Antibody design against a lipoyl-binding domain-containing protein

The starting antibody Fv covered a patch of short strands and connecting loops, where valines lie among acidic side chains, on a lipoyl-binding domain-containing protein from Actinomycetes. All structures and binding effects here are computed, and only experiments could confirm them.

Target: MKKTQTLEALAGGDAAQAVVTAWFKNEGDTVAAGEVLLEVEAEKSASEIESAHDGILSRIVAVVGDEVEIGDAIAEFEVSE

Starting Fv: VH: EVQLVESGAEVKKPGASVKVSCKASGYTFTEYLIHWVRQAPGQRLEWMGWIHPLVSLPKYSQKFQDRVTITRDTSASTAYMELSSLRSEDTAIYYCARDLGERREGGSGNYNNALGYWGQGTLVTVSS VL: QSALTQPASVSGSPGQSITISCTGTSSDVGYYDAVSWFQQHPGKAPKLMLYDVSKRASGVSSRFSGSKSGNTASLTISGLQAEDEADYYCSSSDRSNKEVFGGGTKLTVL

Predicted starting complex, target first:
Amino acid sequence: MKKTQTLEALAGGDAAQAVVTAWFKNEGDTVAAGEVLLEVEAEKSASEIESAHDGILSRIVAVVGDEVEIGDAIAEFEVSE
Amino acid sequence: EVQLVESGAEVKKPGASVKVSCKASGYTFTEYLIHWVRQAPGQRLEWMGWIHPLVSLPKYSQKFQDRVTITRDTSASTAYMELSSLRSEDTAIYYCARDLGERREGGSGNYNNALGYWGQGTLVTVSS
Amino acid sequence: QSALTQPASVSGSPGQSITISCTGTSSDVGYYDAVSWFQQHPGKAPKLMLYDVSKRASGVSSRFSGSKSGNTASLTISGLQAEDEADYYCSSSDRSNKEVFGGGTKLTVL
Repeated sequence: MKKTQTLEALAGGDAAQAVVTAWFKNEGDTVAAGEVLLEVEAEKSASEIESAHDGILSRIVAVVGDEVEIGDAIAEFEVSE
Repeated sequence: EVQLVESGAEVKKPGASVKVSCKASGYTFTEYLIHWVRQAPGQRLEWMGWIHPLVSLPKYSQKFQDRVTITRDTSASTAYMELSSLRSEDTAIYYCARDLGERREGGSGNYNNALGYWGQGTLVTVSS
Repeated sequence: QSALTQPASVSGSPGQSITISCTGTSSDVGYYDAVSWFQQHPGKAPKLMLYDVSKRASGVSSRFSGSKSGNTASLTISGLQAEDEADYYCSSSDRSNKEVFGGGTKLTVL
């Protein structure tokens, strides 16, 4: 079953947008909920974004260098039913 | 319209450094990557790196990573490329370029870096 | 990170079609649909012709088309004209979001 993770929050509260600065997992990796997937940075803050799912990281939606806002899709997963 | 205006030609000796500027206009500077691409006389285009200006995030070609520094000044809407320890083979035209900014269709893994806007190029000559 | 492979030169007569190949690896051309093609006339900056494999840049003639199969992208120019004589470069993003250019192809219109 496919699940999409969206960007839920940014450190600093009021940031309108952030940049994806790193991914710590590759497409095809098995991940557990709570594992760090990526880092995003706004001008004055950084956030590590954790996996919302146990499963396979099937697609990286927001790549390093992309601008993202709260609500943007960042990853897709294949999860067990 | 979108314009990228680079600094003037430079003549350098081996071992020196050069810093080329790229002043952007006609768009919101922090929203788009700036790439640096060089071309030696009669040779292919070589990608050197990019910078995301919002957070000063650079990414470098493995070939140049030990000698290149890409920076920006958001208040001046200007990106910079500095190449150190110059050699004669660094004689080239250095271009800055901006992508179209289209988000990839379908998401993951489809970052296209479509370089639609180019500076006029800066000739750097390294001679002994 | 080797350059993408292009033929060194191709030629054609006015009105004909030509195709330029651009071969990479599964980590670049074969990984994303992020291939661009550039035209460069002598003394000029490169001009973006195609991006995302097959999308034409603004103002580019429909005579220019692109495709990809596996690790090889192709640029096709139909209805060849004298002004098409130029150097042509492909590029691709790799899986690490770096760019790789091809070695370039000189197109001669005879």

Numbering is sequential along each chain. Binder residues are marked heavy or light, and all others belong to the target. Each trial was compared with the template, the best design up to that point.

Trial 1. Heavy E31Q, L57A and G107L together made predicted affinity much lower. Heavy L57 in CDR-H2 had rested on T21, while heavy E31 (CDR-H1) had grazed E67, and heavy G107 (CDR-H3) R59 and V61. The variant could not be placed reliably, and no single edit could be blamed.

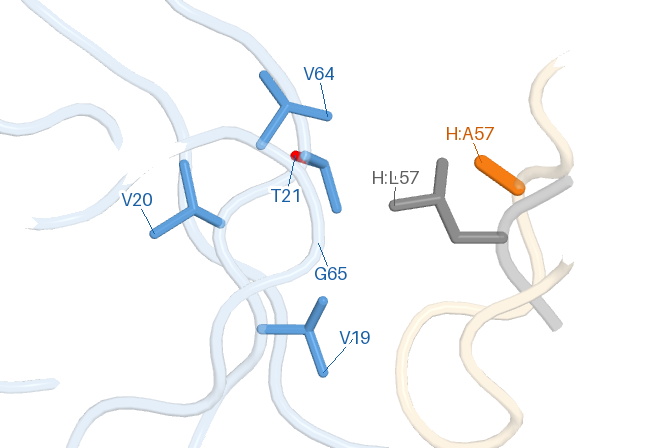
Heavy L57A near V19, T21, V64 and G65, laid onto the template's pose, with the old side chain gray, the new one orange and target residues blue. In every panel, a dashed line is a polar contact in that particular model; a bond that most other predictions lack is treated as absent in the text.

Trial 2. With heavy H52N, R104E and S108D, predicted affinity decreased. Heavy H52 in CDR-H2 had lain against V19 and hydrogen-bonded to E67, whereas the two CDR-H3 positions had made little or no contact. No dependable pose emerged. Losing the histidine ring or adding negative charge near an acidic surface could each be responsible.

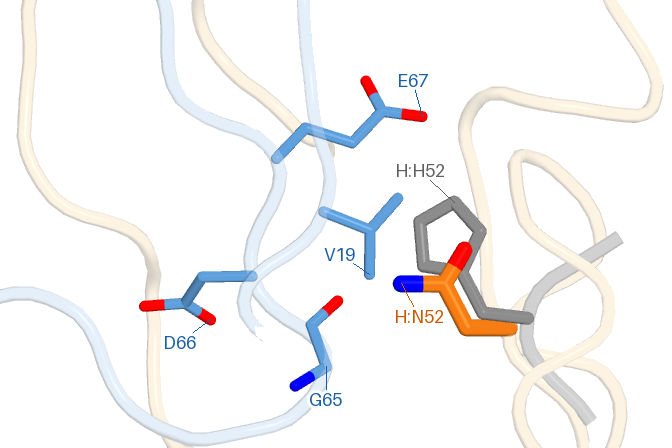
Heavy H52N near V19, G65, D66 and E67, laid onto the template's pose.

Trial 3. Heavy Y111V, in CDR-H3, was expected to hurt. The tyrosine had leaned on D66, and with valine the binding position became uncertain. A short, nonpolar side chain probably had little to offer this acidic spot.

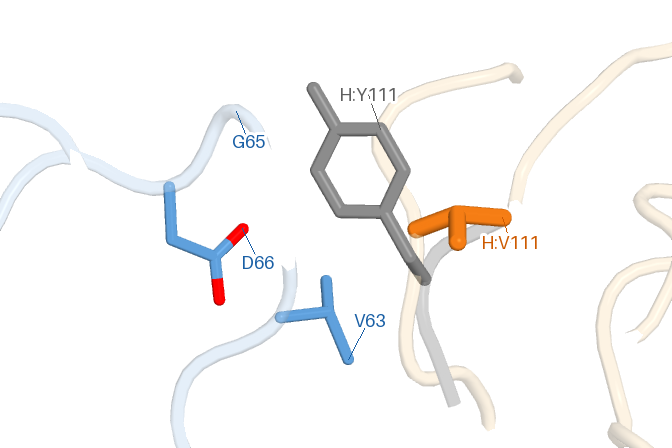
Heavy Y111V near V63, G65 and D66, laid onto the template's pose.

Trial 4. Heavy G106D, Y111T and N113K, all in CDR-H3, left predicted affinity about level. The pose shifted, and heavy 106 lost its backbone hydrogen bond to R59. Heavy T111 hydrogen-bonded to E67, while heavy K113 newly met D66 and formed a salt bridge with E67. These gains may have been offset by heavy D99 coming close to the like-charged E67.

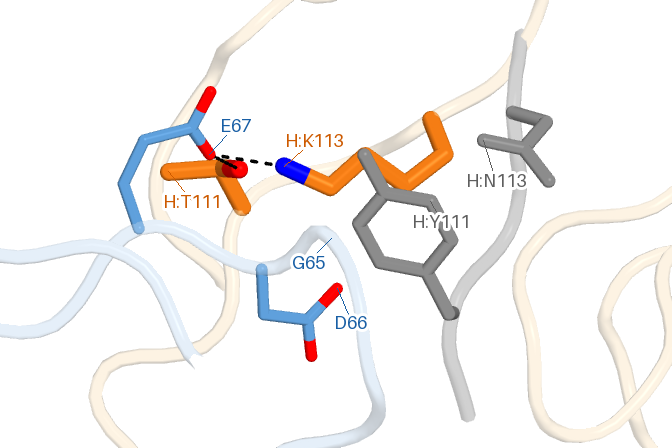
Heavy Y111T and N113K with G65, D66 and E67, the old binder laid onto the new pose.

Trial 5. Heavy L54Q and G106E with light Y31N were expected to make little difference. The binder adopted another pose, in which heavy 54 (CDR-H2) left Q17 and V19 to touch I56 and hydrogen-bond to S80. Hydrogen bonds from heavy 106 to R59 and light 31 (CDR-L1) to E27 disappeared. The template was kept.

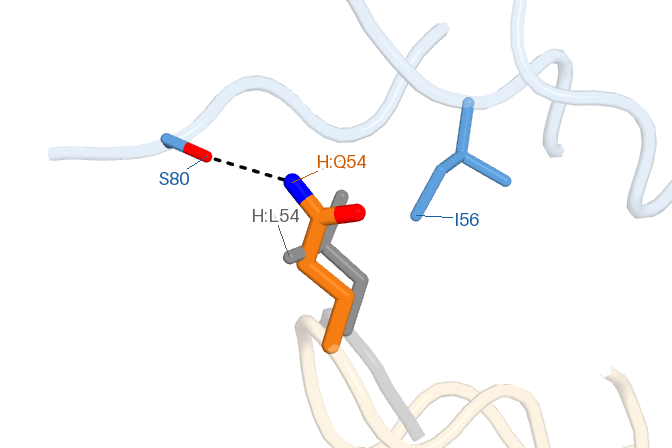
Heavy L54Q with I56 and S80, the old binder laid onto the new pose.

Trial 6. For heavy D99T and Y111R with light S96E, predicted affinity was higher. Heavy R111 traded the tyrosine's contact with D66 for a salt bridge to E69, and light E96 in CDR-L3 reached V64, which serine had not. Heavy 99 (CDR-H3) stayed off the target but shed a negative charge. Heavy W50 also gained V64, while heavy H52 lost its hydrogen bond to E67. Better charge matching and fuller coverage of V64 plausibly shared the credit. All three edits entered the template.

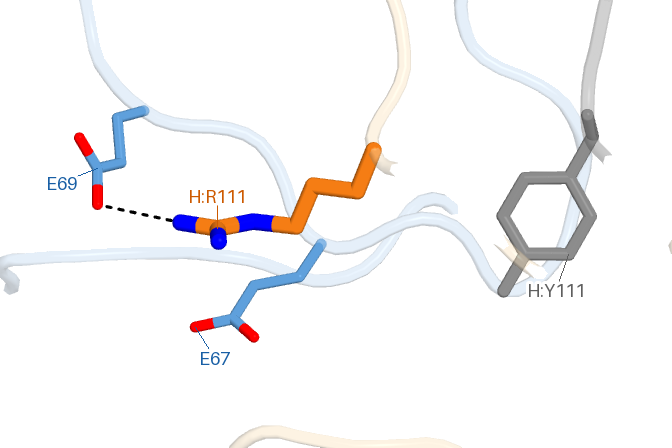
Heavy Y111R with E67 and E69, the old binder laid onto the new pose.

Trial 7. Light E96D lowered predicted affinity. Glutamate had lain against V64, which the shorter aspartate only brushed, and neighbouring light R95 lost its hydrogen bond to the I60 backbone. Since the charge was unchanged, side-chain reach probably mattered.

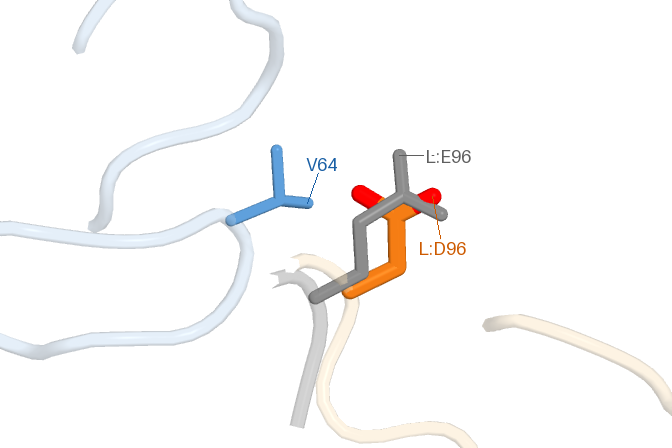
Light E96D beside V64.

Trial 8. Heavy L33I and R103E with light Y31E were expected to hurt badly. In the template, heavy L33 (CDR-H1) touched G65, heavy R103 (CDR-H3) formed salt bridges with E69 and D72, and light Y31 hydrogen-bonded to E27. The variant had no credible pose. Both new glutamates replaced partners of acidic residues, making repulsion a likely cause.

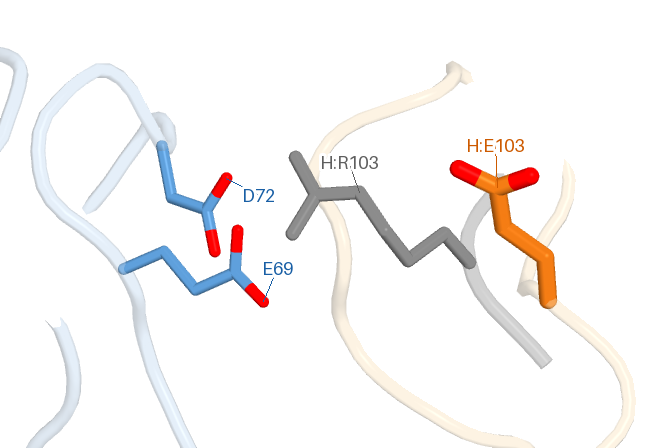
Heavy R103E beside E69 and D72.

Trial 9. Predicted affinity hardly moved with heavy G109D. This CDR-H3 glycine had skimmed D72 and A73, and aspartate formed a salt bridge with R59. The cost of desolvating the charges may have cancelled the attraction, and the edit was not kept.

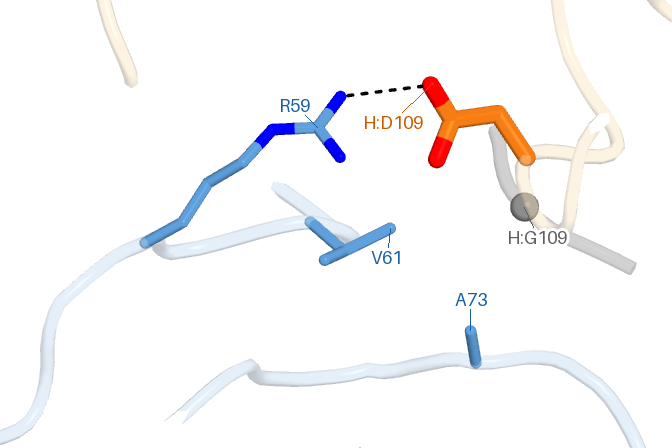
Heavy G109D with R59, V61 and A73.

Trial 10. Light N97M, in CDR-L3, decreased predicted affinity. Asparagine had hydrogen-bonded to D66 and the V64 backbone. Methionine instead settled against V63 and G65, and light R95 drew away from I60. Nonpolar contact apparently could not replace the amide's hydrogen bonds.

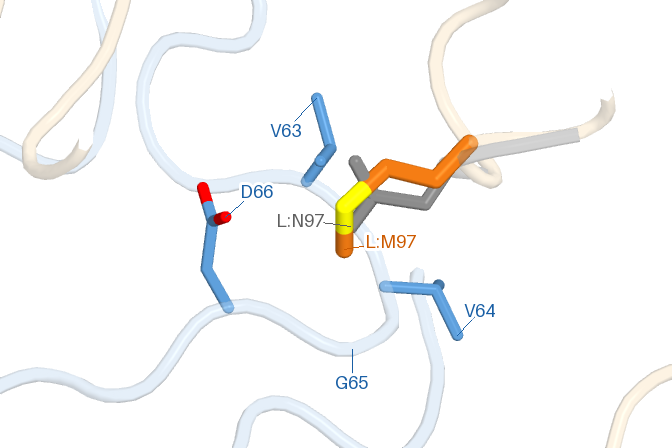
Light N97M with V63, V64, G65 and D66.

Trial 11. Combining heavy R104W with light R95V and E96K sharply reduced predicted affinity. Heavy R104 had lacked a lasting contact, and light E96 had covered V64. Light R95 had paired with E27, lain along I60 and V63, and hydrogen-bonded to the I60 and V64 backbones, despite the nearby positive R59. No trustworthy pose remained. Losing this well-connected arginine was a plausible cause, though it was never tested alone.

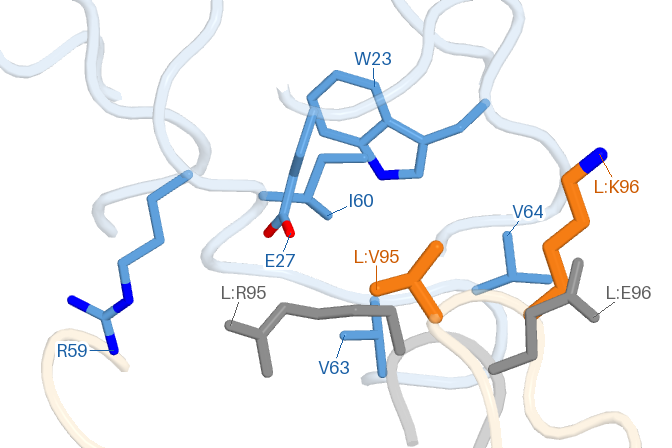
Light R95V and E96K with W23, E27, R59, I60, V63 and V64.

Trial 12. Heavy R103G was expected to hurt. The salt bridges to E69 and D72 vanished with nothing in their place, and light R95 lost its hydrogen bond to I60. This single edit suggested that the acidic pair needs a positive partner.

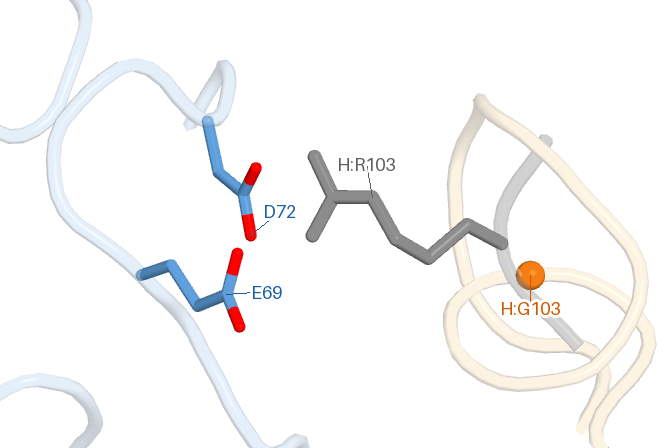
Heavy R103G beside E69 and D72.

Trial 13. After heavy W50Y, R103N and G109I, predicted affinity was essentially unchanged. At heavy 50 in CDR-H2, tyrosine only grazed V64 and G65, which tryptophan had covered. Heavy N103 lost the salt bridges, but heavy R104 moved in to touch E69 and pair with D72, and heavy I109 also met D72. The neighbouring arginine probably compensated. The template stood.

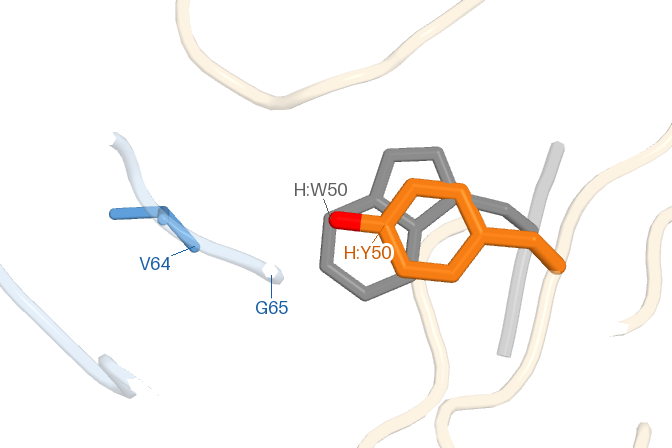
Heavy W50Y beside V64 and G65.

Trial 14. Heavy S108I increased predicted affinity. Serine had skimmed D72 and A73, and isoleucine only brushed V63, so its own contacts explained little. Nearby, the heavy G107 backbone gained a hydrogen bond to R59, and the heavy N110 backbone bonded to V61 and D66. The branched side chain may have favored a better-fitting CDR-H3 shape. The edit joined the template.

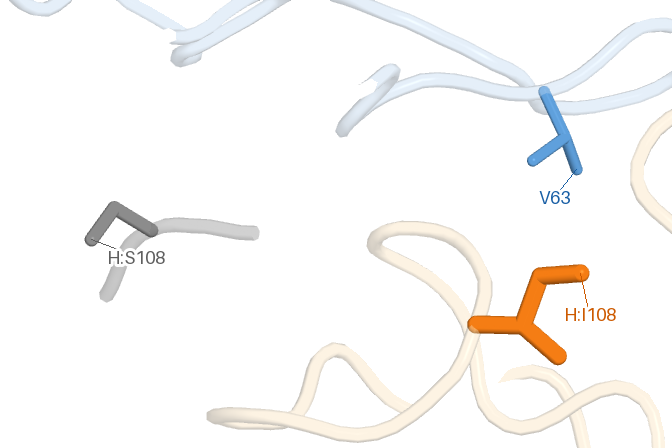
Heavy S108I beside V63, the old binder laid onto the new pose.

Trial 15. Heavy N110R was expected neither to help nor to hurt. Arginine lay against V61 and formed a salt bridge with D66, but the backbone hydrogen bonds at this position disappeared, as did those of heavy G107 to R59 and light R95 to V64. The exchange appeared even, and asparagine stayed.

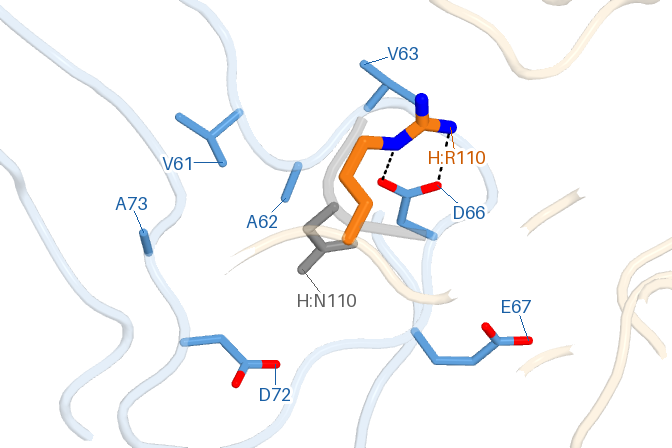
Heavy N110R with V61, A62, V63, D66, E67, D72 and A73.

Trial 16. Predicted affinity was lower with heavy L57E and G109K plus light Y32K. Heavy 57 lost T21, while heavy K109 only grazed E67 and D72, and light K32 (CDR-L1) V63. Heavy R104 and R111 gained salt bridges, but heavy R103 released D72 and heavy L33 left G65. The added lysines found no firm partners, and the lost packing may have outweighed the gains.

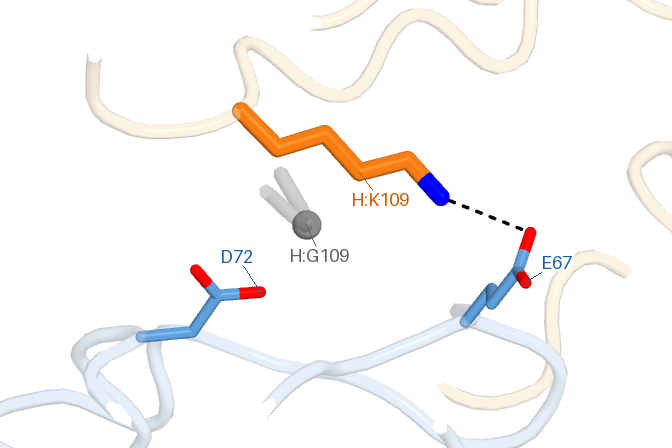
Heavy G109K with E67 and D72, the old binder laid onto the new pose.

Trial 17. Heavy E31R was expected to help. Glutamate had made only glancing contact with Q17 and the like-charged E67. Arginine lay against both and formed salt bridges with E67 and E69. Turning repulsion into attraction evidently outweighed the lost contacts of heavy L33 with G65 and heavy G107 with R59. The edit was carried into the template.

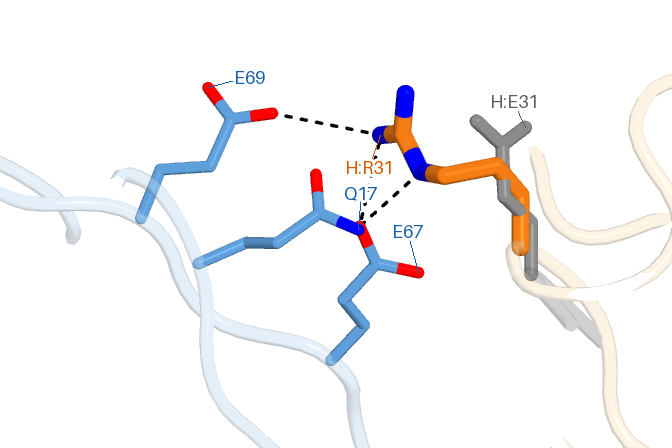
Heavy E31R with Q17, E67 and E69.

Trial 18. With heavy R111V, predicted affinity decreased. Arginine by now rested on D66 and hydrogen-bonded to the E67 backbone. Valine kept the D66 contact but lost the bond, and heavy N110 no longer leaned on D66. As in trial 3, valine seemed a poor match for a polar site.

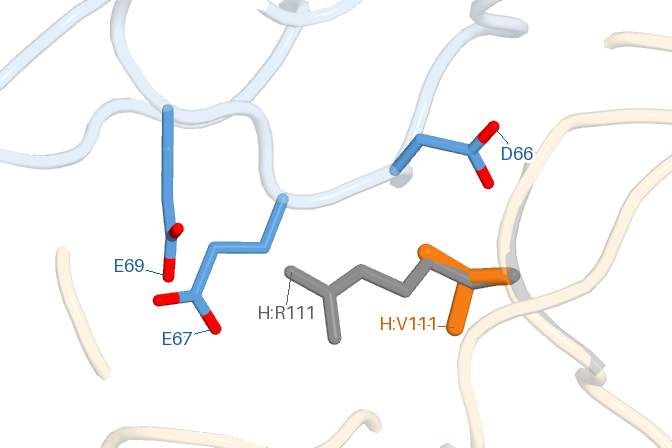
Heavy R111V with D66, E67 and E69.

The best design was that of trial 17, carrying heavy E31R, D99T, S108I and Y111R and light S96E. Its predicted affinity was much higher than the starting design's, and its interface was modelled with moderate confidence.

Final Fv: VH: EVQLVESGAEVKKPGASVKVSCKASGYTFTRYLIHWVRQAPGQRLEWMGWIHPLVSLPKYSQKFQDRVTITRDTSASTAYMELSSLRSEDTAIYYCARTLGERREGGIGNRNNALGYWGQGTLVTVSS VL: QSALTQPASVSGSPGQSITISCTGTSSDVGYYDAVSWFQQHPGKAPKLMLYDVSKRASGVSSRFSGSKSGNTASLTISGLQAEDEADYYCSSSDRENKEVFGGGTKLTVL

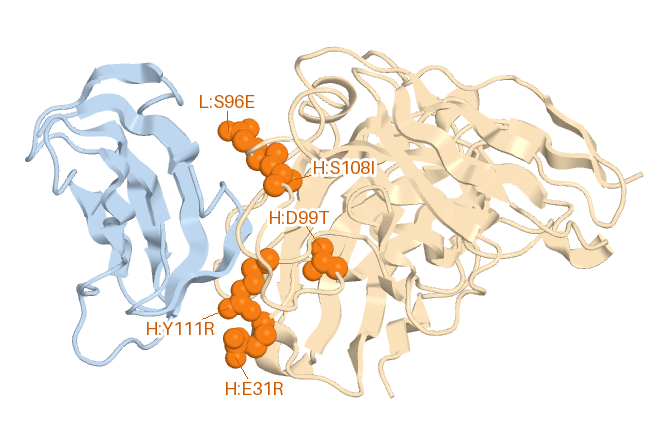
The whole final complex, with the target pale blue, the binder pale orange and side chains that differ from the start as orange spheres.

The predictions favored arginines along the acidic stretch of D66, E67, E69 and D72, at heavy 31, 103 and 111. Around V64 they favored glutamate's reach at light 96 and asparagine's hydrogen bonding at light 97. Isoleucine at heavy 108 seemed to act through the loop backbone. Less directly supported were heavy W50 over V64 and G65, heavy H52, L54 and V55 on V19, and light Y31 and R95 at E27. The predictions argued against valine at heavy 111, shortening light 96, methionine at light 97, and leaving E69 and D72 without an arginine. Acidic side chains facing the target's carboxylates looked unfavorable, yet a new salt bridge was not always enough, as heavy 109 and 110 showed.